Mutating a minibinder against an Archaeoglobi protein

The target was the pyridoxamine 5'-phosphate oxidase putative domain-containing protein from Archaeoglobi.

Target sequence: MISTIPGWIEDVFEKYLTAEFTYLDGEMPRTIAVLPYYDAKKKSIVITTSPAFYRKVACIKKNPRVSVLFSNPKYSGIEERAVVLVLGIAKVSENVEENLSYLMNLMINHKDCWKKTVLTKMAEELMSPLAKRLLDWYVYRILIEVKPQRLLFWRDGDVENDPEILEGVS

Starting binder sequence: NREAIMFMFIKLLIIMTSPTSPEETIREIKEVKKRLKELIKRFKDERDRKILKVLLKIAKKMEEKAK

Modelled complex:
Amino acid sequence: MISTIPGWIEDVFEKYLTAEFTYLDGEMPRTIAVLPYYDAKKKSIVITTSPAFYRKVACIKKNPRVSVLFSNPKYSGIEERAVVLVLGIAKVSENVEENLSYLMNLMINHKDCWKKTVLTKMAEELMSPLAKRLLDWYVYRILIEVKPQRLLFWRDGDVENDPEILEGVS
Amino acid sequence: NREAIMFMFIKLLIIMTSPTSPEETIREIKEVKKRLKELIKRFKDERDRKILKVLLKIAKKMEEKAK
Repeated sequence: MISTIPGWIEDVFEKYLTAEFTYLDGEMPRTIAVLPYYDAKKKSIVITTSPAFYRKVACIKKNPRVSVLFSNPKYSGIEERAVVLVLGIAKVSENVEENLSYLMNLMINHKDCWKKTVLTKMAEELMSPLAKRLLDWYVYRILIEVKPQRLLFWRDGDVENDPEILEGVS
Repeated sequence: NREAIMFMFIKLLIIMTSPTSPEETIREIKEVKKRLKELIKRFKDERDRKILKVLLKIAKKMEEKAK
């Protein structure tokens, strides 16, 4: 587990809108785009998913080794095109009541409002007649909390160079 | 039924992101709290009631922060 993360890397975790999340389905890696949260107190990347899309949760319960790639600074306000690869261990939390409380408290205390704006715009679109049948998917969230064990990073984004590496303390 | 839960959730998100005056924000939060208390009395499903209680607790915290 990494207990001290450079401040500029924490800015990447807090400010990048999207990341690429990879988990193992047996021996096969699967990657999806996610809207991650960062919990600076826990030093954890937090990903959410609906109970309706349970396959990734089941896979993670069998093998918790995951990665999160931060490679897209668009809308972050960060001018550097940093790339950060998180190699970590995932913990799944399925109590949707506790998870909702956790997520909303994280959003209340976060100075960066851009994720709230994106969620609000998405939620307004979901209030359309067509989307109303999916409403419970956005309140009932499963959490995937990723604890970083190793960070590979390219501060200037030039991935042709070898990354710098920060290892965790086991 | 659960549409009401989603509506309360969305309303709180809109309040969080809206740059309105503190007085307007507090008024909106109080209205949401009142509606949440009414919904908690009507809903029979325990998980739904727990979710509504979480939203009520969040609304109270948002109100304190806006003061």

Every structure and binding effect described here was computed, and none was measured.

The first design carried the binder mutations E3L, I5F and I51Q, and ranked far lower than the start. It could not be placed reliably on the target. Originally, E3 touched target K132 and I5 only grazed the surface, while I51, on the binder's third helix, nestled among target V96, E97, L100, V139 and Y140. A polar amide in that largely hydrophobic site was a plausible cause, though not an isolated one.

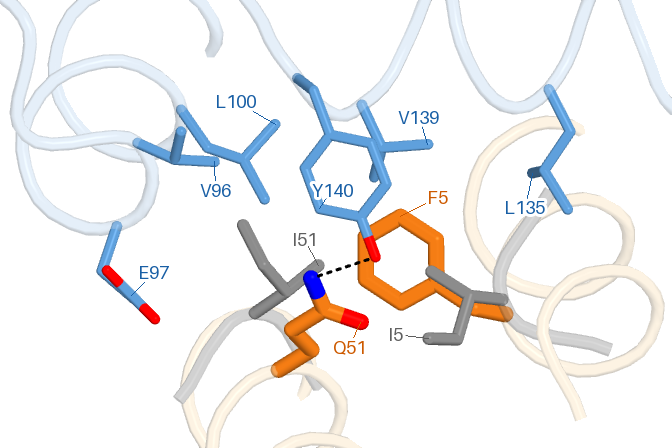
Binder I51Q and I5F near target V96, L100, V139 and Y140, with old side chains gray, new ones orange and target residues blue. Here and below, any dashes link polar atoms that lie close in one sampled model; the discussion ignores those that don't recur across predictions.

With M6V and K50R, predicted affinity rose. On the binder's first helix, M6 had reached target L135 and Y138, and the shorter valine kept only L135. On the third helix, R50 preserved the lysine's contact with target E97 and added a salt bridge, which may have contributed. This design became the incumbent, the base for further mutations.

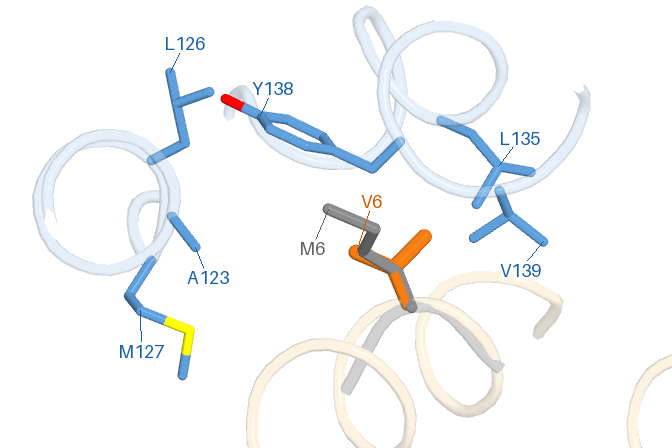
Binder M6V beside target L135, Y138 and V139.

Adding I10F, T17A and R47Q was expected to help. Binder position 10 traded target A123 and M127 for Y138, bringing two aromatic side chains together. A17 gave up the threonine's contact with target K116, while Q47 settled against target V96 and Y140, where the arginine had only brushed E97 and Y140. Binder V6 also reached target V139. The credit could not be divided, and all three mutations were carried forward.

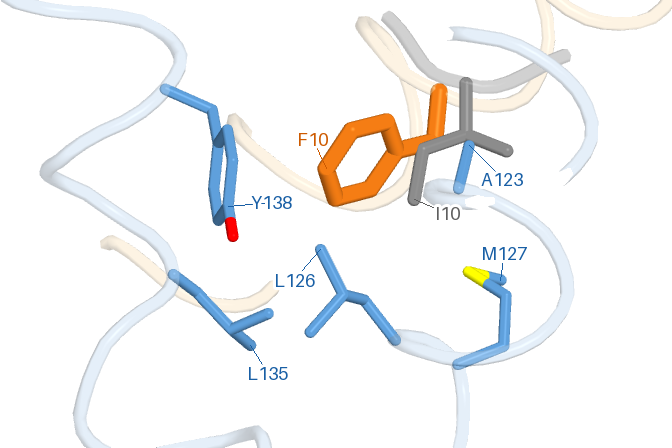
Binder I10F among target A123, L126, M127 and Y138.

F10V, I51H and K61V together sent predicted affinity sharply down. No dependable complex emerged, so only the old contacts offered clues. The mutations removed the ring beside target Y138, put a polar imidazole against target V96 and L100, and left binder position 61 unable to make its side-chain hydrogen bond to target N105. Any of these could have mattered.

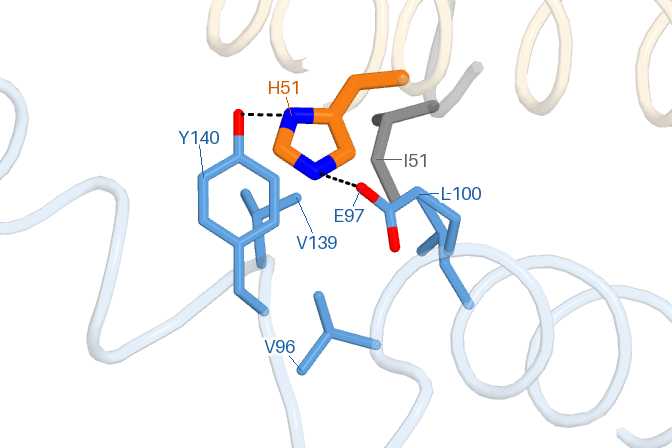
Binder I51H near target V96, L100 and Y140.

The combination of I14A, I51E and K61H ranked far below the incumbent. Its binding mode was uncertain. Binder I14 had no consistent target contact to lose, but K61 had bonded to target N105. Glutamate at position 51 would bring a negative charge into a hydrophobic site bordered by target E97, suggesting both a cost of shedding water and charge repulsion.

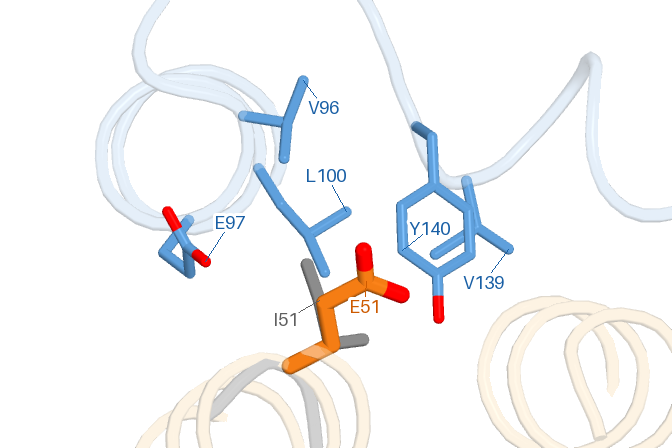
Binder I51E, overlaid on the earlier design's pose, near target V96, E97 and L100.

R50H with I51V was expected to hurt badly. Binder H50 lost the arginine's salt bridge and its other contact with target E97. V51, just one carbon smaller than isoleucine, touched target V139 and Y140 but no longer V96, E97 or L100. The pair appeared to loosen the third helix from the target helix bearing those residues.

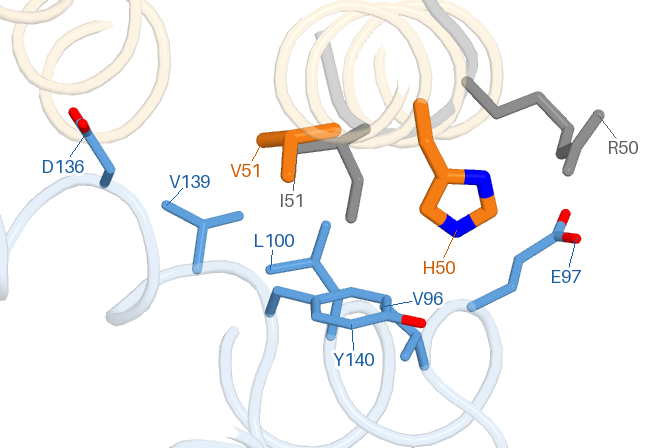
Binder I51V and R50H near target V96, E97, L100 and Y140.

Predicted affinity fell steeply with F10Y and L55V. Binder Y10 left target Y138 for L119, M122, A123 and L126. Binder L55 had rested against target L100 and M104, whereas the shorter valine only skimmed L100. Although binder L13 picked up target M104, R2 lost its salt bridge to target D136 and its contact with Y140, and F9 lost Y138. These scattered changes suggested that the whole first helix had shifted.

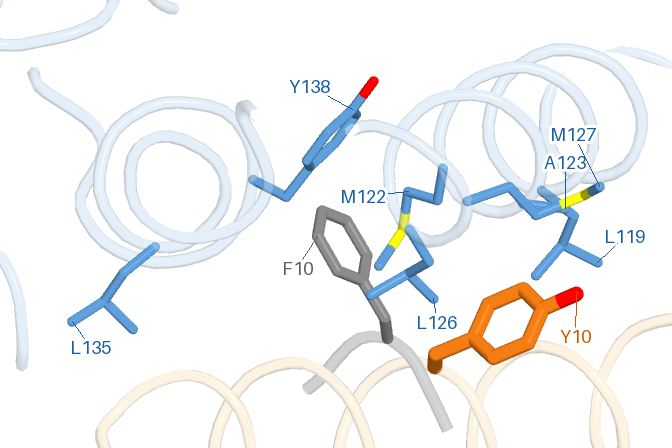
Binder F10Y among target L119, M122, A123, L126 and Y138.

A design with I14P, R50Q and I51V ranked much lower. The prediction gave no trustworthy arrangement of the two chains. Proline lacks a backbone amide hydrogen and may have distorted the binder's first helix. Neutral Q50 could not form a salt bridge with target E97, and V51 again shortened a central hydrophobic side chain.

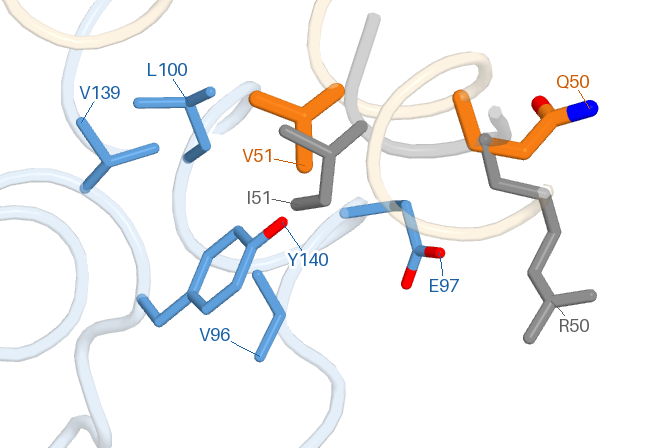
Binder I51V and R50Q near target V96, E97 and L100.

I5V, F7L and M62Q were together expected to hurt considerably. Binder V5 gained target L135, and position 7 had no lasting contact before or after. The clearer losses lay toward the end of the third helix: Q62 gave up the methionine's contact with target I108, binder I58 and K65 also lost their packing there, and K61 lost its hydrogen bond to target N105. A polar residue facing I108 may have released this end, and modest gains elsewhere did not compensate.

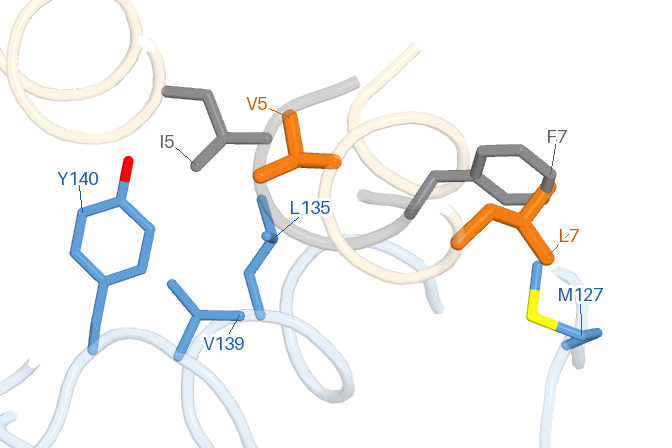
Binder I5V and F7L near target M127, L135, V139 and Y140.

I14V and K61N brought a large fall in predicted affinity. The contacts explained little of it. Binder position 14 still had no regular partner, N61 kept a hydrogen bond to target N105 despite losing the lysine's packing, and binder K65 gained a hydrogen bond to target N109. Binder V6 did lose target V139, and I58 lost target I108. Preserving a hydrogen bond had not been enough to preserve the ranking.

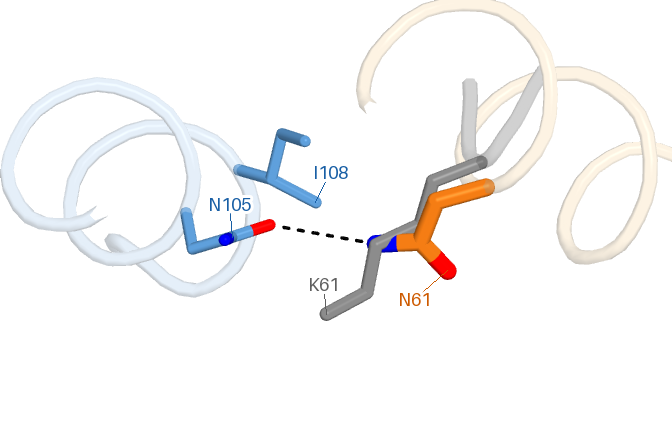
Binder K61N beside target N105 and I108.

Combining F10Y, V54T and L55I left the design far lower in the ranking. It found no well-defined position on the target. Binder V54 had touched target E97, L100 and S101, and L55 had touched L100 and M104. Threonine added polarity to this patch, while isoleucine moved the side-chain branch nearer the backbone, where helices accommodate it less well. Tyrosine also added a hydroxyl to the ring that had met target Y138.

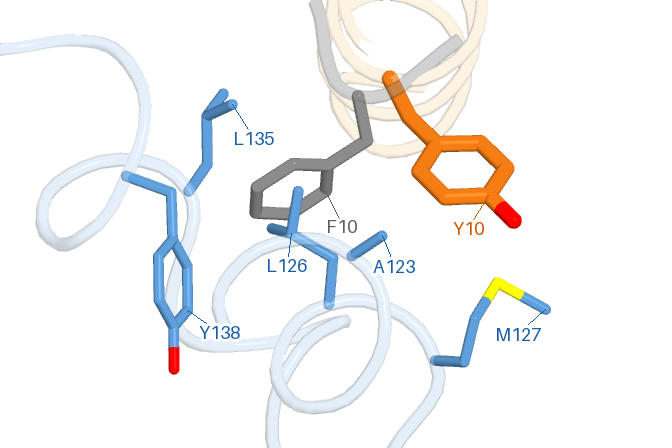
Binder F10Y near target A123, L126, M127 and Y138.

With E3P and F9V, predicted affinity dropped heavily. Binder P3 touched target L135, as the glutamate had in the incumbent. F9, however, had spanned target L100, M104, Y138 and V139, and valine reached only V139. Binder Q47 gained a hydrogen bond to target E97 but lost Y140, while V54 lost target E97 and L55 lost M104. Removing the ring probably left a gap that unsettled both contacting helices, although the proline could also have contributed.

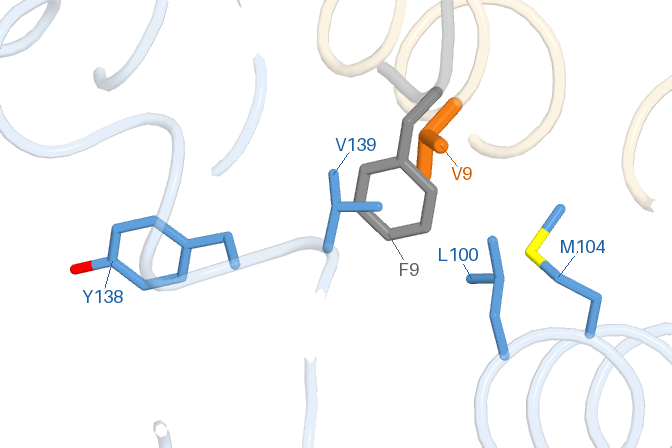
Binder F9V among target L100, M104, Y138 and V139.

R2W, L55W and I58H were expected to do substantial harm. No reliable docking was obtained. Binder W2 could not replace the arginine's salt bridge to target D136, W55 was probably too bulky for the leucine's place against target L100 and M104, and H58 put a polar ring where isoleucine had met target M104 and I108.

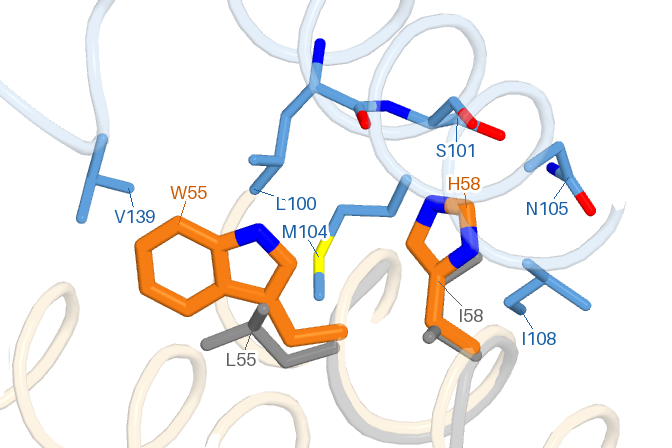
Binder I58H and L55W, overlaid on the earlier design's pose, near target L100, M104 and I108.

The design with E3D, K57E and I58S ranked higher. Binder D3 left target L135 and only grazed L134, and position 57 made no persistent contact in either form. S58 kept target M104 but lost I108, and binder L55 lost M104. On the first helix, V6 moved from target L135 to L134, F7 gained L134, and F10 now lay among target A123, L126, M127, L134 and Y138. Better seating of that helix may have outweighed the losses, though the contacts did not reveal which mutation was responsible. A large hydrophobic side chain was evidently dispensable at position 58 here, and this design became the incumbent.

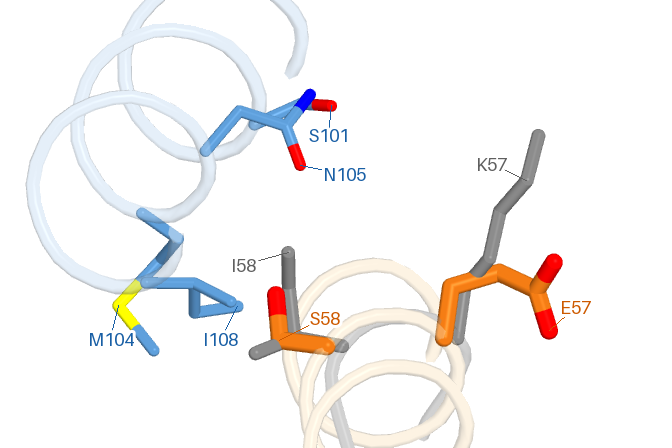
Binder I58S and K57E near target S101, M104, N105 and I108.

F10Y, L12F and V54I lowered predicted affinity greatly. Binder F12 kept target M104, and I54 kept the valine's partners, target E97, L100 and S101. Y10, by contrast, retained only target A123 from the phenylalanine's site and turned toward E124, while binder V6 and F7 both lost target L134. The hydroxyl may have been hard to bury in that hydrophobic site. This fitted the earlier tyrosine designs, although F10Y was never tested alone.

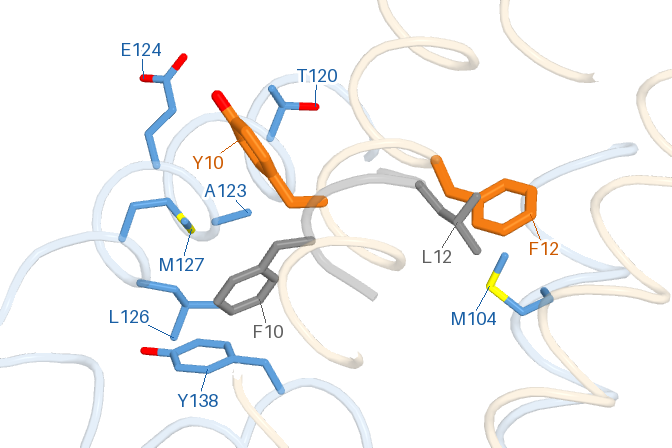
Binder F10Y and L12F near target M104, A123, E124 and Y138.

F9M with M62I ranked well below the incumbent, by a wide margin. Binder I62 still touched target I108. M9 held target Y138 and V139 but lost L100 and M104, and binder V6 and F7 again lost target L134. As with valine, a hydrophobic substitute failed to span the site, suggesting that the breadth of the phenyl ring mattered.

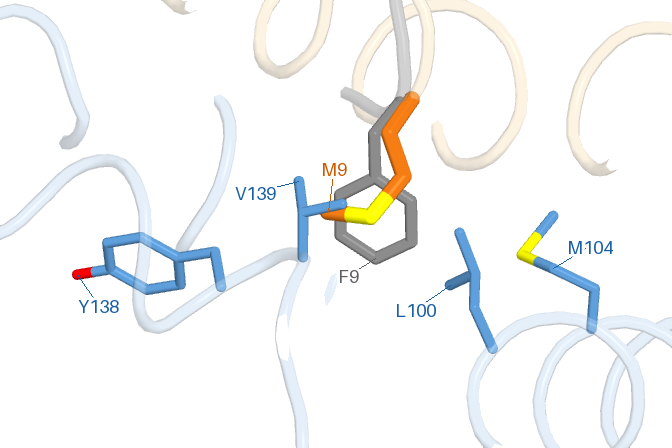
Binder F9M among target L100, M104, Y138 and V139.

L13F, R50L and I51T were expected to hurt severely. The binder had no convincing placement. Its L13 had touched target M107 and made a backbone hydrogen bond to target T120, a close approach that a larger ring might have crowded. L50 removed the positive charge beside target E97, and T51 put a smaller, polar side chain against target V96 and L100.

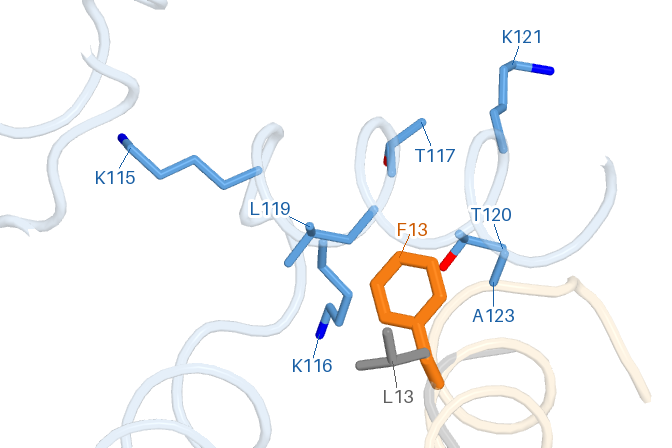
Binder L13F, overlaid on the earlier design's pose, near target K116, L119 and T120.

Predicted affinity fell with D3V, F7Y and I51V, though less drastically. Binder V3 only brushed target D136, and Y7 lost the phenylalanine's contacts with target M127 and L134. V51 kept target E97 and Y140 but again lost V96 and L100, consistent with valine being too short. Binder V6 also slipped from target L134 to L135, and F10 lost target L126.

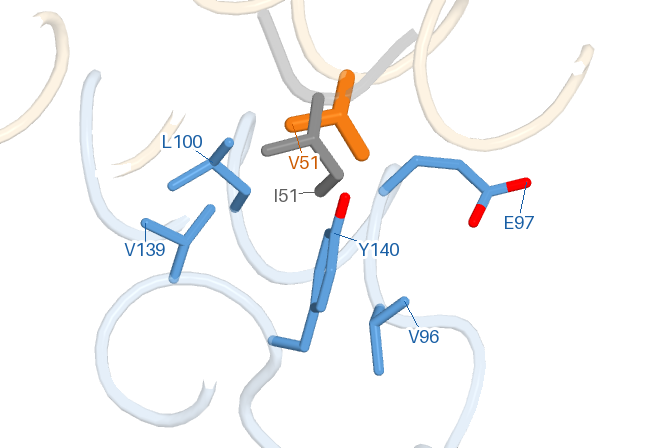
Binder I51V near target V96, E97, L100 and Y140.

The best design overall was therefore the incumbent carrying E3D, M6V, I10F, T17A, R47Q, K50R, K57E and I58S. It ranked far higher than the start and had a confidently predicted interface.

Final binder sequence: NRDAIVFMFFKLLIIMASPTSPEETIREIKEVKKRLKELIKRFKDEQDRRILKVLLESAKKMEEKAK

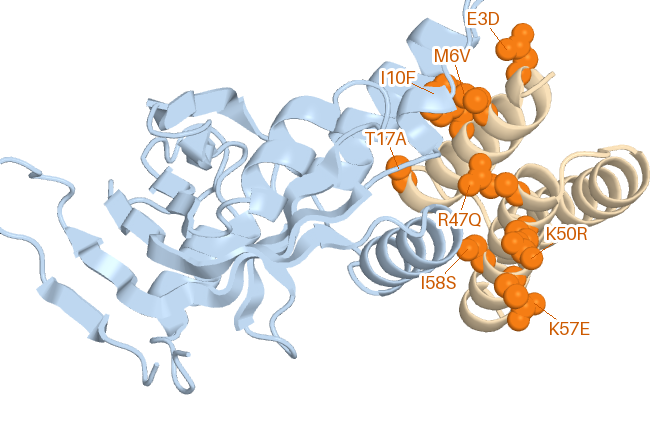
The final complex, with the target pale blue, the binder pale orange and side chains that differ from the start as orange spheres.

The predictions favored a hydrophobic core formed by the binder's first and third helices. They preferred phenylalanine at position 9, spanning target L100, M104, Y138 and V139, phenylalanine at 10, among target A123, L126, M127, L134 and Y138, and isoleucine at 51, against target V96, L100 and Y140. Binder V6 and F7 covered target L134, V54 and L55 met L100, L13 met M107, and M62 met I108. Around this core, the favored design paired binder R2 and R50 with the acidic target residues D136 and E97, and made hydrogen bonds from binder D48, K61 and K65 to target Y140, N105 and the I108 backbone, respectively. A small serine was acceptable at 58.

The predictions disfavored designs with polar or shorter side chains at binder position 51, non-aromatic ones at 9, tyrosine or valine at 10, replacements for L55 or K61, or proline in the first helix. Because mutations always came in groups, these preferences remained inferences, best supported where they recurred, as at positions 9, 10 and 51.